The target is a putative NAD(P)H nitroreductase from Burkholderiales.

Target sequence: MSALSILDTPVPGTVGRTAYADLTATLIQTRQQLAPKRLFAPGPDARQIHAYFQAAAAAPDHGQILPWRFVVVPAASRAALGEVFAQALRERDASASDKELAEARDKAHRGPFVALAIVRDATDDHPEIPLQERLISLGCAIQNLLLSAHADGFGSGLVSGQAMQTARLRRLFAMAHNEQAVCFVAIGTADRRKPIRPRPDPALFVSELNCEADHV

Starting nanobody, numbered sequentially along the chain: QVQLVESGGGLVQAGGSLRLSCAASRRTFRILTMAWFRQAPGKEREFVAKISWFSGSTTYGDSVKGRFTISRDKGKNTVYLQMDSLKPEDTAVYYCAADVVVKEGGQYGLELYWGQGTQVTVSS

Backbone model:
């Protein structure tokens, strides 16, 4: 019997729940971080991209304020992004060689699909909903997107770098005063999978509140 | 171990068609994605097509879009590649690949399995 077959479930709700739980655990636990240099053409097509961002839209969002957006960097714009990376390197290291600058530019061309995730902070916008909650919402949106791409057999990964907070990047992406670049999302075809890596035991990060302790 | 067996290769004239099949072994196992790759002599291995096992979502390499169609039969653990309007540059060994879910020590992972390949030769 296939471990993922839900067609064997004659009792609605109970067996379907079991099959969904197993599929969900499988997708979550088998997704891996892959760097953009390991992600090749083809990337997702327009229909797939639309579906992945529909999954992102299902993220929890306190107040339904949509405190984040994604900017896709198409092939035609990768050279401009590369110049942002190179100039960011020059600003932090005035002695950077022409070779090092060229390598910085090359990073922008990695991965057949790349998007920047941008968060909107509370400045002039729903001050009761702090940046921490907005970042949690964006993290959920990103993970939904990554899982959807993974279910289609794509590799993916999150990357950031020292250029993320530069004025040049803000100008390239037309970022408003209350926006911050968080990370790039890359999706593509992977020609290898990493070995299984153990995940932390929940006992390392889950505990019960002990109200018997005398806390002030 | 998963075994992948390709069939359906052969010699065909330009403009012709072939249908490749790849059957995964009859033992029950969990497939996430199945795919076709190809490698011509002296060239790097090239992605051809893939299909998500449960959703049926498909992805094609640019060189084969509109000419090749991938499909699956979940009941037979088989993926197919219908190749139409074949060109001499489609000549290659075609490999079936599968992302198979494995579980070790209570944790899930993926392993990528490869078939032995089937030769497709397109003559002008």
């Amino acid at each position: 019997m296939s471990a993922l077959s839900i067609l064997d479930t004659p009792v609605p709700g109970t067996v379907g729940r079991t099959a969904y739980a197993d599929l969900t655990a499988t997708l979550i636990q088998t997704r891996q971080q892959l760097a953009p240099k390991r992600l090749f053409a083809p990337g997702p097509d327009a229909r797939q991209i639309h579906a992945y961002f529909q999954a992102a839209a299902a993220a929890p969002d306190h107040g339904q304020i949509l405190p984040w957006r994604f900017v896709v960097v198409p092939a035609a714009s990768r050279a401009a992004l590369g110049e942002v990376f190179a100039q960011a390197l020059r600003e932090r290291d005035a002695s950077a060689s022409d070779k090092e600058l060229a390598e910085a530019r090359d990073k922008a061309h990695r991965g057949p699909f790349v998007a920047l995730a941008i968060v909107r902070d509370a400045t002039d916008d729903h001050p009761e909903i702090p940046l921490q909650e907005r970042l949690i919402s964006l993290g959920c949106a990103i993970q939904n997107l990554l899982l959807s791409a993974h279910a289609d057999g794509f590799g993916s990964g999150l990357v950031s770098g020292q250029a993320m907070q530069t004025a040049r990047l803000r100008r390239l992406f037309a970022m408003a005063h209350n926006e911050q670049a968080v990370c790039f999302v890359a999706i593509g075809t992977a020609d290898r999978r990493k070995p299984i890596r153990p995940r932390p035991d929940p006992a390392l990060f889950v505990s019960e509140l002990n109200c018997e302790a005398d806390h002030v | 171990q998963v075994q992948l067996v390709e069939s359906g290769g052969g010699l065909v004239q330009a403009g012709g068609s072939l249908r490749l099949s790849c059957a995964a072994s009859r033992r029950t196992f969990r497939i996430l994605t199945m795919a076709w790759f190809r490698q011509a002599p002296g060239k790097e291995r090239e992605f051809v097509a893939k299909i998500s096992w449960f959703s049926g979502s498909t992805t094609y390499g640019d060189s084969v879009k509109g000419r090749f169609t991938i499909s699956r039969d979940k009941g037979k653990n088989t993926v197919y590649l219908q190749m139409d309007s074949l060109k001499p540059e489609d000549t290659a060994v075609y490999y079936c690949a599968a992302d198979v879910v494995v579980k070790e020590g209570g944790q899930y992972g993926l392993e990528l399995y490869w078939g032995q390949g089937t030769q497709v030769t397109v003559s002008s």

Every structure and binding effect described here is a computational prediction, not a measurement.

## Arg30Lys and Ser52Asn

The predicted verdict on Arg30Lys with Ser52Asn is sharply reduced binding. In the starting design, Arg30 in CDR1 forms a salt bridge with target Asp22 and a hydrogen bond with Thr26. Ser52 in CDR2 hydrogen-bonds to the backbone of target Ala151 and rests against Asp152.

The mutant cannot be placed reliably on the target. Lysine may lack arginine's hydrogen-bonding reach, or asparagine may crowd serine's spot, but the two effects can't be separated.

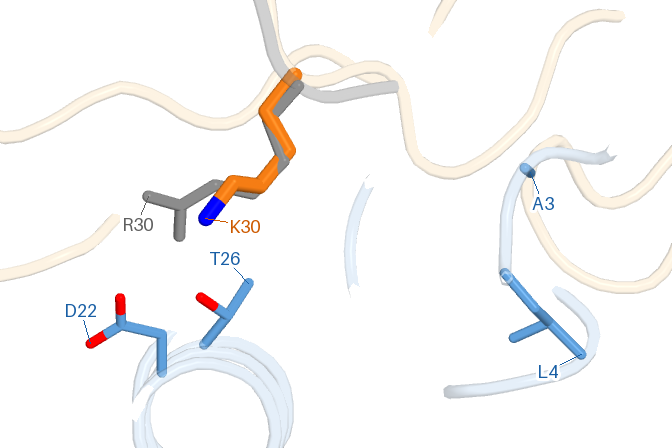
Arg30Lys, with the old side chain in gray, the new one in orange, and target Ala3, Leu4, Asp22 and Thr26 in blue. These views use one predicted model apiece and draw its polar contacts as dashes; the discussion ignores those that don't recur across predictions.

## Leu32Phe

Predicted affinity for the Leu32Phe mutant goes up. Leucine at this CDR1 position only grazes target Leu27 and His150, while phenylalanine packs against both. The larger, flat ring probably fills space that leucine leaves open. Framework Phe47 also gains a contact with target Thr189. This becomes the best design so far.

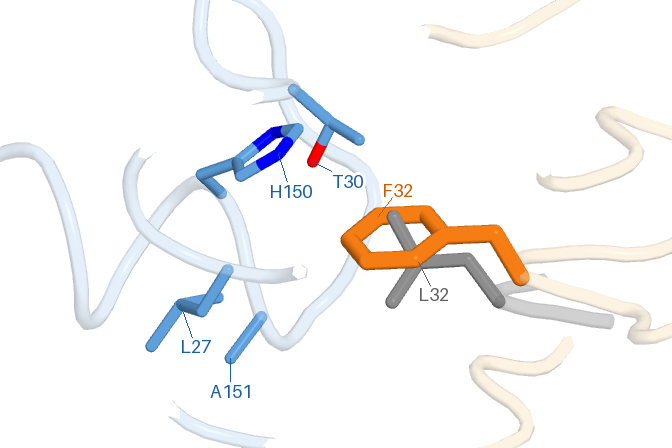
Leu32Phe beside target Leu27, Thr30, His150 and Ala151.

## Asp99Gly and Gly109Ser

The model suggests that Asp99Gly with Gly109Ser, both in CDR3, leaves affinity far lower than before. Asp99's salt bridge to target Arg193 disappears, and the nanobody shifts position. Ser109 settles against target Ile196 and the binder's Phe32 reaches target Thr26, but these gains don't compensate. The lost charge pair is a plausible cause, though neither substitution is tested alone.

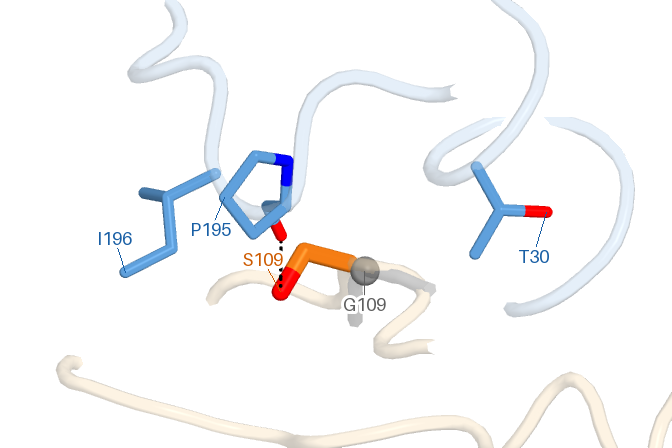
Gly109Ser with target Thr30, Pro195 and Ile196.

## Leu112Tyr

Set against the best design so far, the computed affinity of Leu112Tyr comes out about even. This CDR3 leucine brushes target Asp191 and Arg193. Tyrosine makes fuller contact with Asp191, as does framework Phe37, but laying rings against an acidic residue seems to add little. Leucine stays.

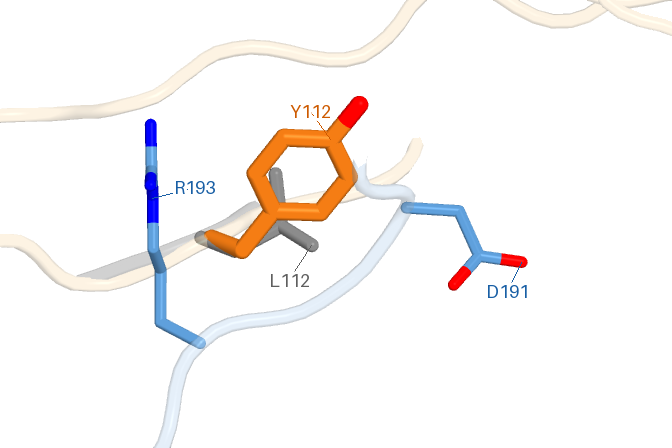
Leu112Tyr near target Asp191 and Arg193.

## Gly106Ala

For Gly106Ala, the prediction is essentially unchanged binding. Either residue at this CDR3 position only skims target Gln29, so the added methyl group has little to meet. The binder's Glu104 picks up a contact with target Ile196, without evident benefit, and the substitution is dropped.

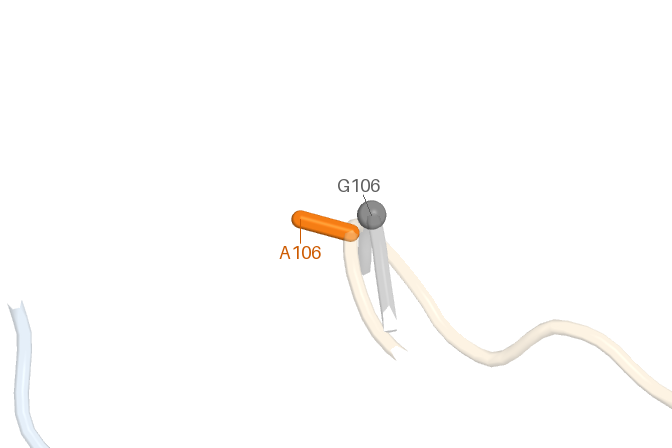
Gly106Ala, with no target residue close enough to draw.

## Phe32Leu and Ser57Thr

Predicted affinity falls steeply for Phe32Leu with Ser57Thr. Going back to leucine loosens the contacts with target Leu27 and His150. In CDR2, Thr57 touches target Gln48 and Asp152 but lacks serine's hydrogen bonds to them, and new hydrogen bonds from the binder's Lys50 and Thr59 don't rescue the mutant. Given the earlier Leu32Phe result, losing the ring likely explains at least part of the drop.

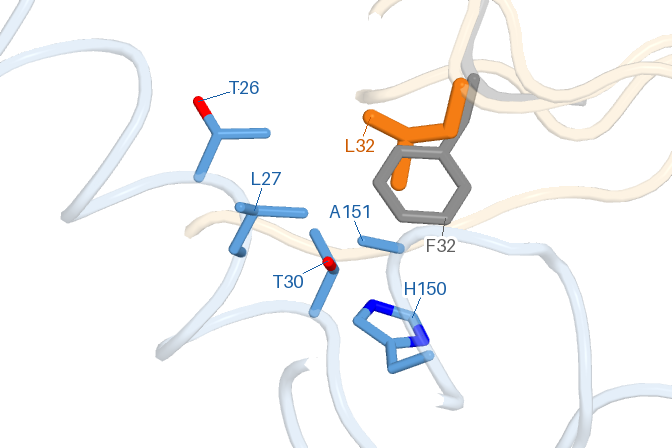
Phe32Leu among target Thr26, Leu27, Thr30, His150 and Ala151.

## Gly106Asn

The model suggests that Gly106Asn leaves affinity about where it was. Asparagine offers hydrogen-bonding groups, yet like glycine and alanine it hardly reaches target Gln29. The position appears too peripheral for these changes to matter, and glycine remains.

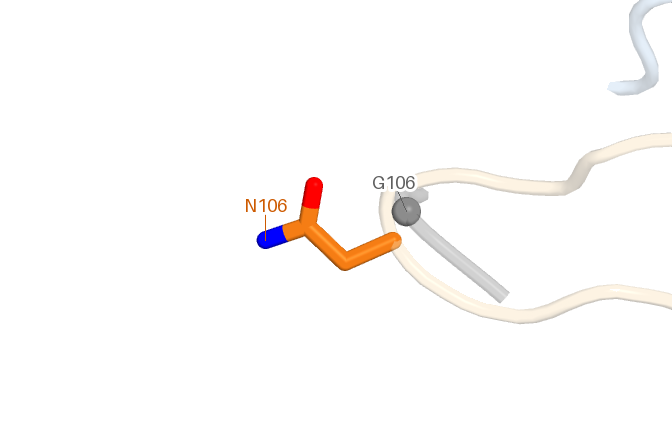
Gly106Asn, with no target residue within drawing range.

## Val102Ile and Glu104Val

In modelled affinity, Val102Ile with Glu104Val roughly ties the best design so far. Both original CDR3 residues lightly touch target Ile196. The longer Ile102 packs against it, while Val104 stays at the margin. A little more hydrophobic contact here apparently buys little, and neither substitution is kept.

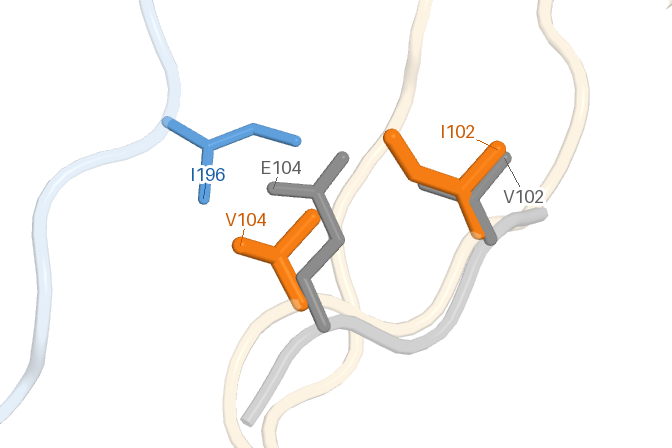
Val102Ile and Glu104Val around target Ile196.

## Ser57His and Thr58Lys

The computed verdict on Ser57His with Thr58Lys, both in CDR2, is reduced binding. Histidine keeps the hydrogen bond to target Gln48 but loses the one to Asp152. Lys58 gives up threonine's faint contact with target Gln48. The missing bond or histidine's bulk could be responsible, although the lysine can't be ruled out.

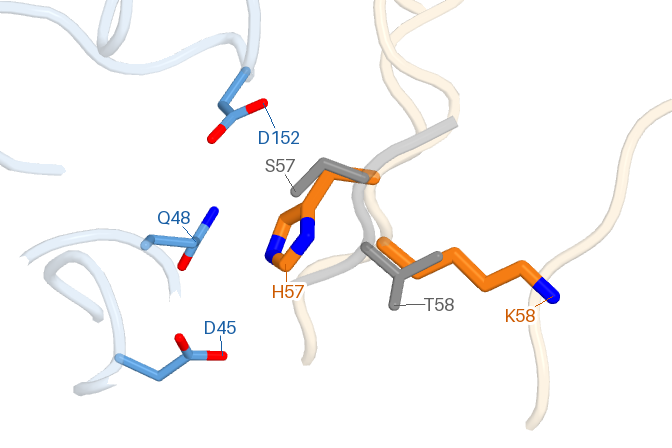
Ser57His and Thr58Lys with target Asp45, Gln48 and Asp152.

## Gln107Asn

Predicted affinity for Gln107Asn stays about the same. In CDR3, Gln107 lies against target Pro198 and Arg199 and hydrogen-bonds to the latter's backbone. Asparagine, one carbon shorter, manages only glancing contact with target Gln29 and Arg199. That suggests glutamine's hydrogen bond contributes little overall. The mutant is set aside.

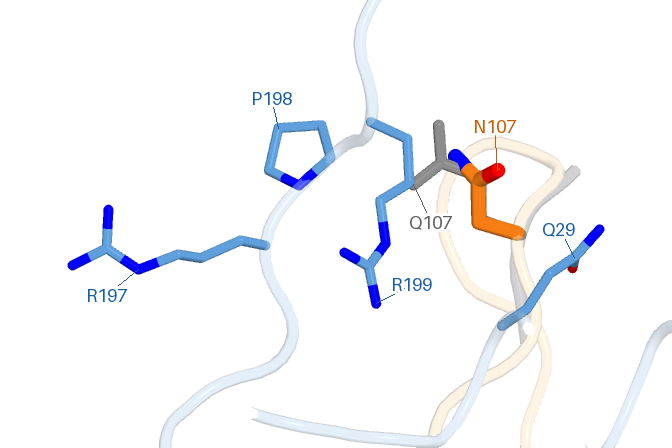
Gln107Asn alongside target Gln29, Arg197, Pro198 and Arg199.

## Tyr108Thr

According to the model, Tyr108Thr leaves affinity much as before. This CDR3 tyrosine hydrogen-bonds to target Asp22 and lies across Ala25, Thr26 and Gln29. Of those partners, threonine keeps only Gln29, through packing and a hydrogen bond. The contacts don't explain why so much can go at no clear cost. Tyrosine is retained.

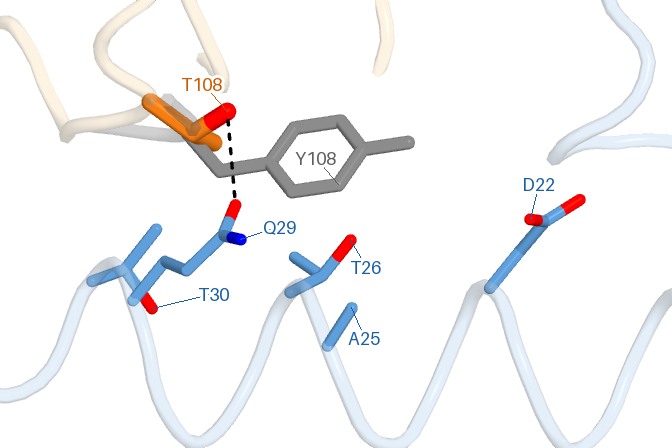
Tyr108Thr facing target Asp22, Ala25, Thr26, Gln29 and Thr30.

## Phe32Ser and Gly109Lys

The predicted affinity of Phe32Ser with Gly109Lys comes out far behind the best design so far. Small, polar serine has no stable contact where the ring met target Leu27 and His150. Lys109 reaches target Ile196, while the binder's Gln107 loses target Pro198. The result fits a need for bulk at position 32, though the lysine may also contribute.

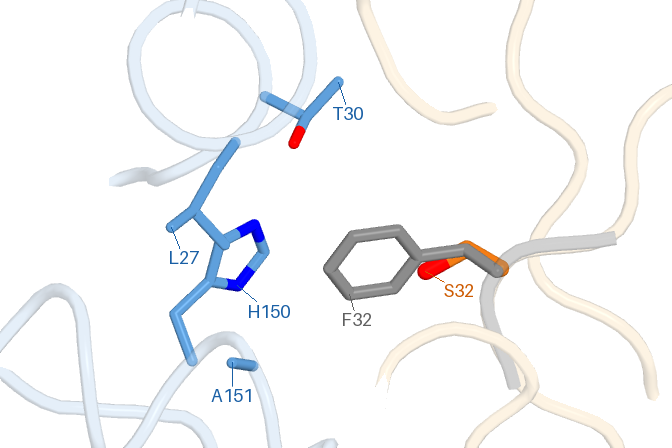
Phe32Ser with target Leu27, Thr30, His150 and Ala151.

## Lys50Arg and Gln107Met

The predicted verdict on Lys50Arg with Gln107Met is improved binding. In CDR2, Lys50 sits against target Gly153 and Phe154 and hydrogen-bonds to the Gly153 backbone. Arginine, with its branched set of donors, keeps all this and adds a bond to the backbone of target Asp152. The binder's Thr58 and Thr59 also gain hydrogen bonds to target Gln48.

Met107 gives up glutamine's hydrogen bond and lays its flexible, nonpolar chain against target Gln29 and Arg199. Either substitution could drive the gain, and both carry forward.

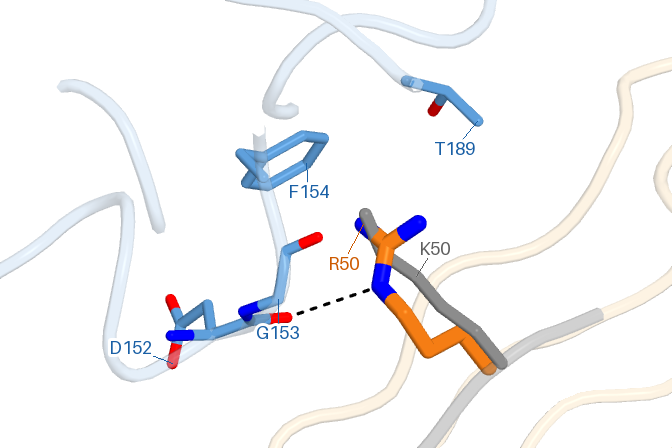
Lys50Arg next to target Asp152, Gly153, Phe154 and Thr189.

## Phe32Met and Leu110Asn

Predicted affinity drops sharply for Phe32Met with Leu110Asn. Methionine holds on to target His150 but loses Leu27. In CDR3, Asn110 keeps leucine's contact with target Thr30 but not with Arg193. The nanobody shifts, and its Met107 leaves target Gln29. Weakening two hydrophobic supports at once may be what unsettles it.

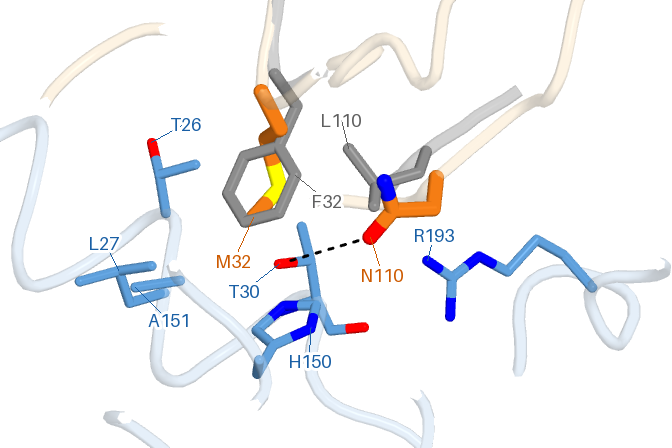
Phe32Met and Leu110Asn with target residues including Leu27, Thr30, His150 and Arg193.

## Ser57Thr and Gly109Tyr

The model suggests that Ser57Thr with Gly109Tyr leaves affinity roughly unchanged. Thr57 again loses the hydrogen bonds to target Gln48 and Asp152. Tyr109 meets target Ile196, and the binder's Leu112 and Trp114 reach target Arg192 and Asp191, respectively. Gains and losses may cancel, or both may be small. The pair isn't kept, but it shows that position 109 can accept a large side chain.

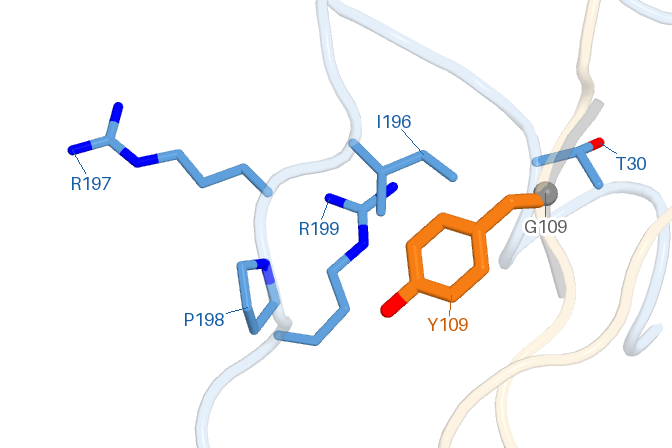
Gly109Tyr near target Thr30 and Ile196 through Arg199.

## Phe54Ile and Ser55Thr

Against the best design so far, Phe54Ile with Ser55Thr comes out ahead in computed affinity. Both sit in CDR2. Isoleucine preserves the contact with target Leu23, so a ring seems unnecessary there. Where Ser55 only grazes target Asp152, Thr55 hydrogen-bonds to it and packs against Ala151.

Nearby bonds rearrange: the binder's Arg50 and Ser57 lose their hydrogen bonds to target Asp152, and Arg50 gains one to target Thr189. A snugger loop may explain the gain, but the credit belongs to the pair, and both are kept.

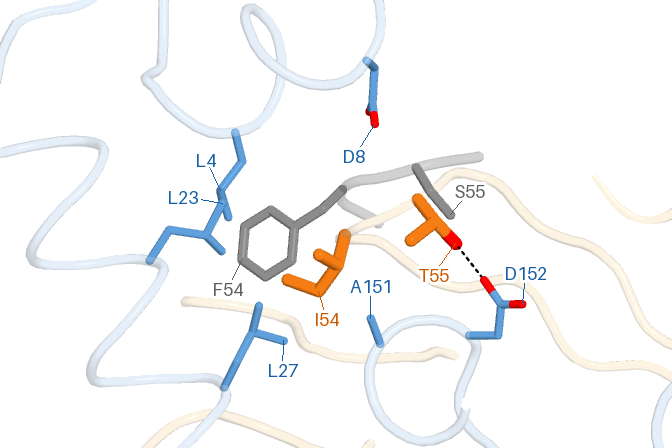
Phe54Ile and Ser55Thr with target residues including Leu4, Leu23, Ala151 and Asp152.

## The final design

The best design overall carries Leu32Phe, Lys50Arg, Phe54Ile, Ser55Thr and Gln107Met. It is predicted to bind far better than the starting nanobody, with a confidently modelled interface.

Final sequence: QVQLVESGGGLVQAGGSLRLSCAASRRTFRIFTMAWFRQAPGKEREFVARISWITGSTTYGDSVKGRFTISRDKGKNTVYLQMDSLKPEDTAVYYCAADVVVKEGGMYGLELYWGQGTQVTVSS

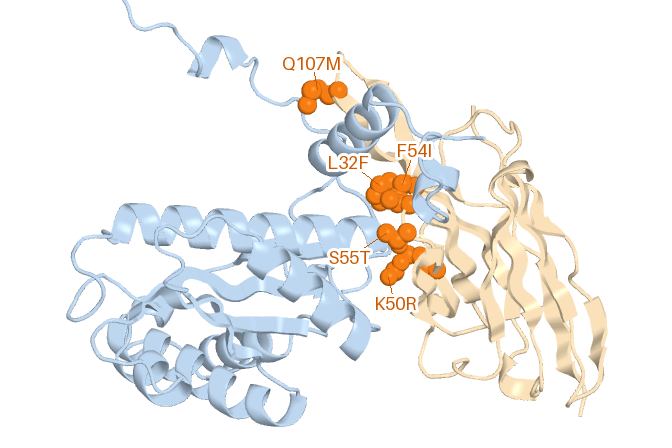
The final complex, with the target in pale blue, the binder in pale orange and the substituted side chains as orange spheres.

## What this target wants

The predictions most clearly favor phenylalanine at binder position 32, against target Leu27 and His150. It is the only improvement isolated as a single substitution, and every mutant that replaces it fares much worse, though each carries a second change.

In CDR2, they favor hydrogen-bonding side chains along target Ala151 to Phe154 and nearby Gln48: arginine at 50, serine at 52 and 57, and threonine at 55. Nonpolar side chains fit at 54, facing target Leu23, and at 107, facing target Gln29 and Arg199. Apart from position 32, the gains all come in pairs.

The safer course is to keep the binder's Arg30, Ser52, Asp99 and Leu110, since each is replaced in a double mutant with a large predicted loss, and to avoid His57 with Lys58. The substitutions tried at 102, 104, 106, 108 and 112 leave predicted binding about level, so an extra contact there is not enough reason to adopt a change.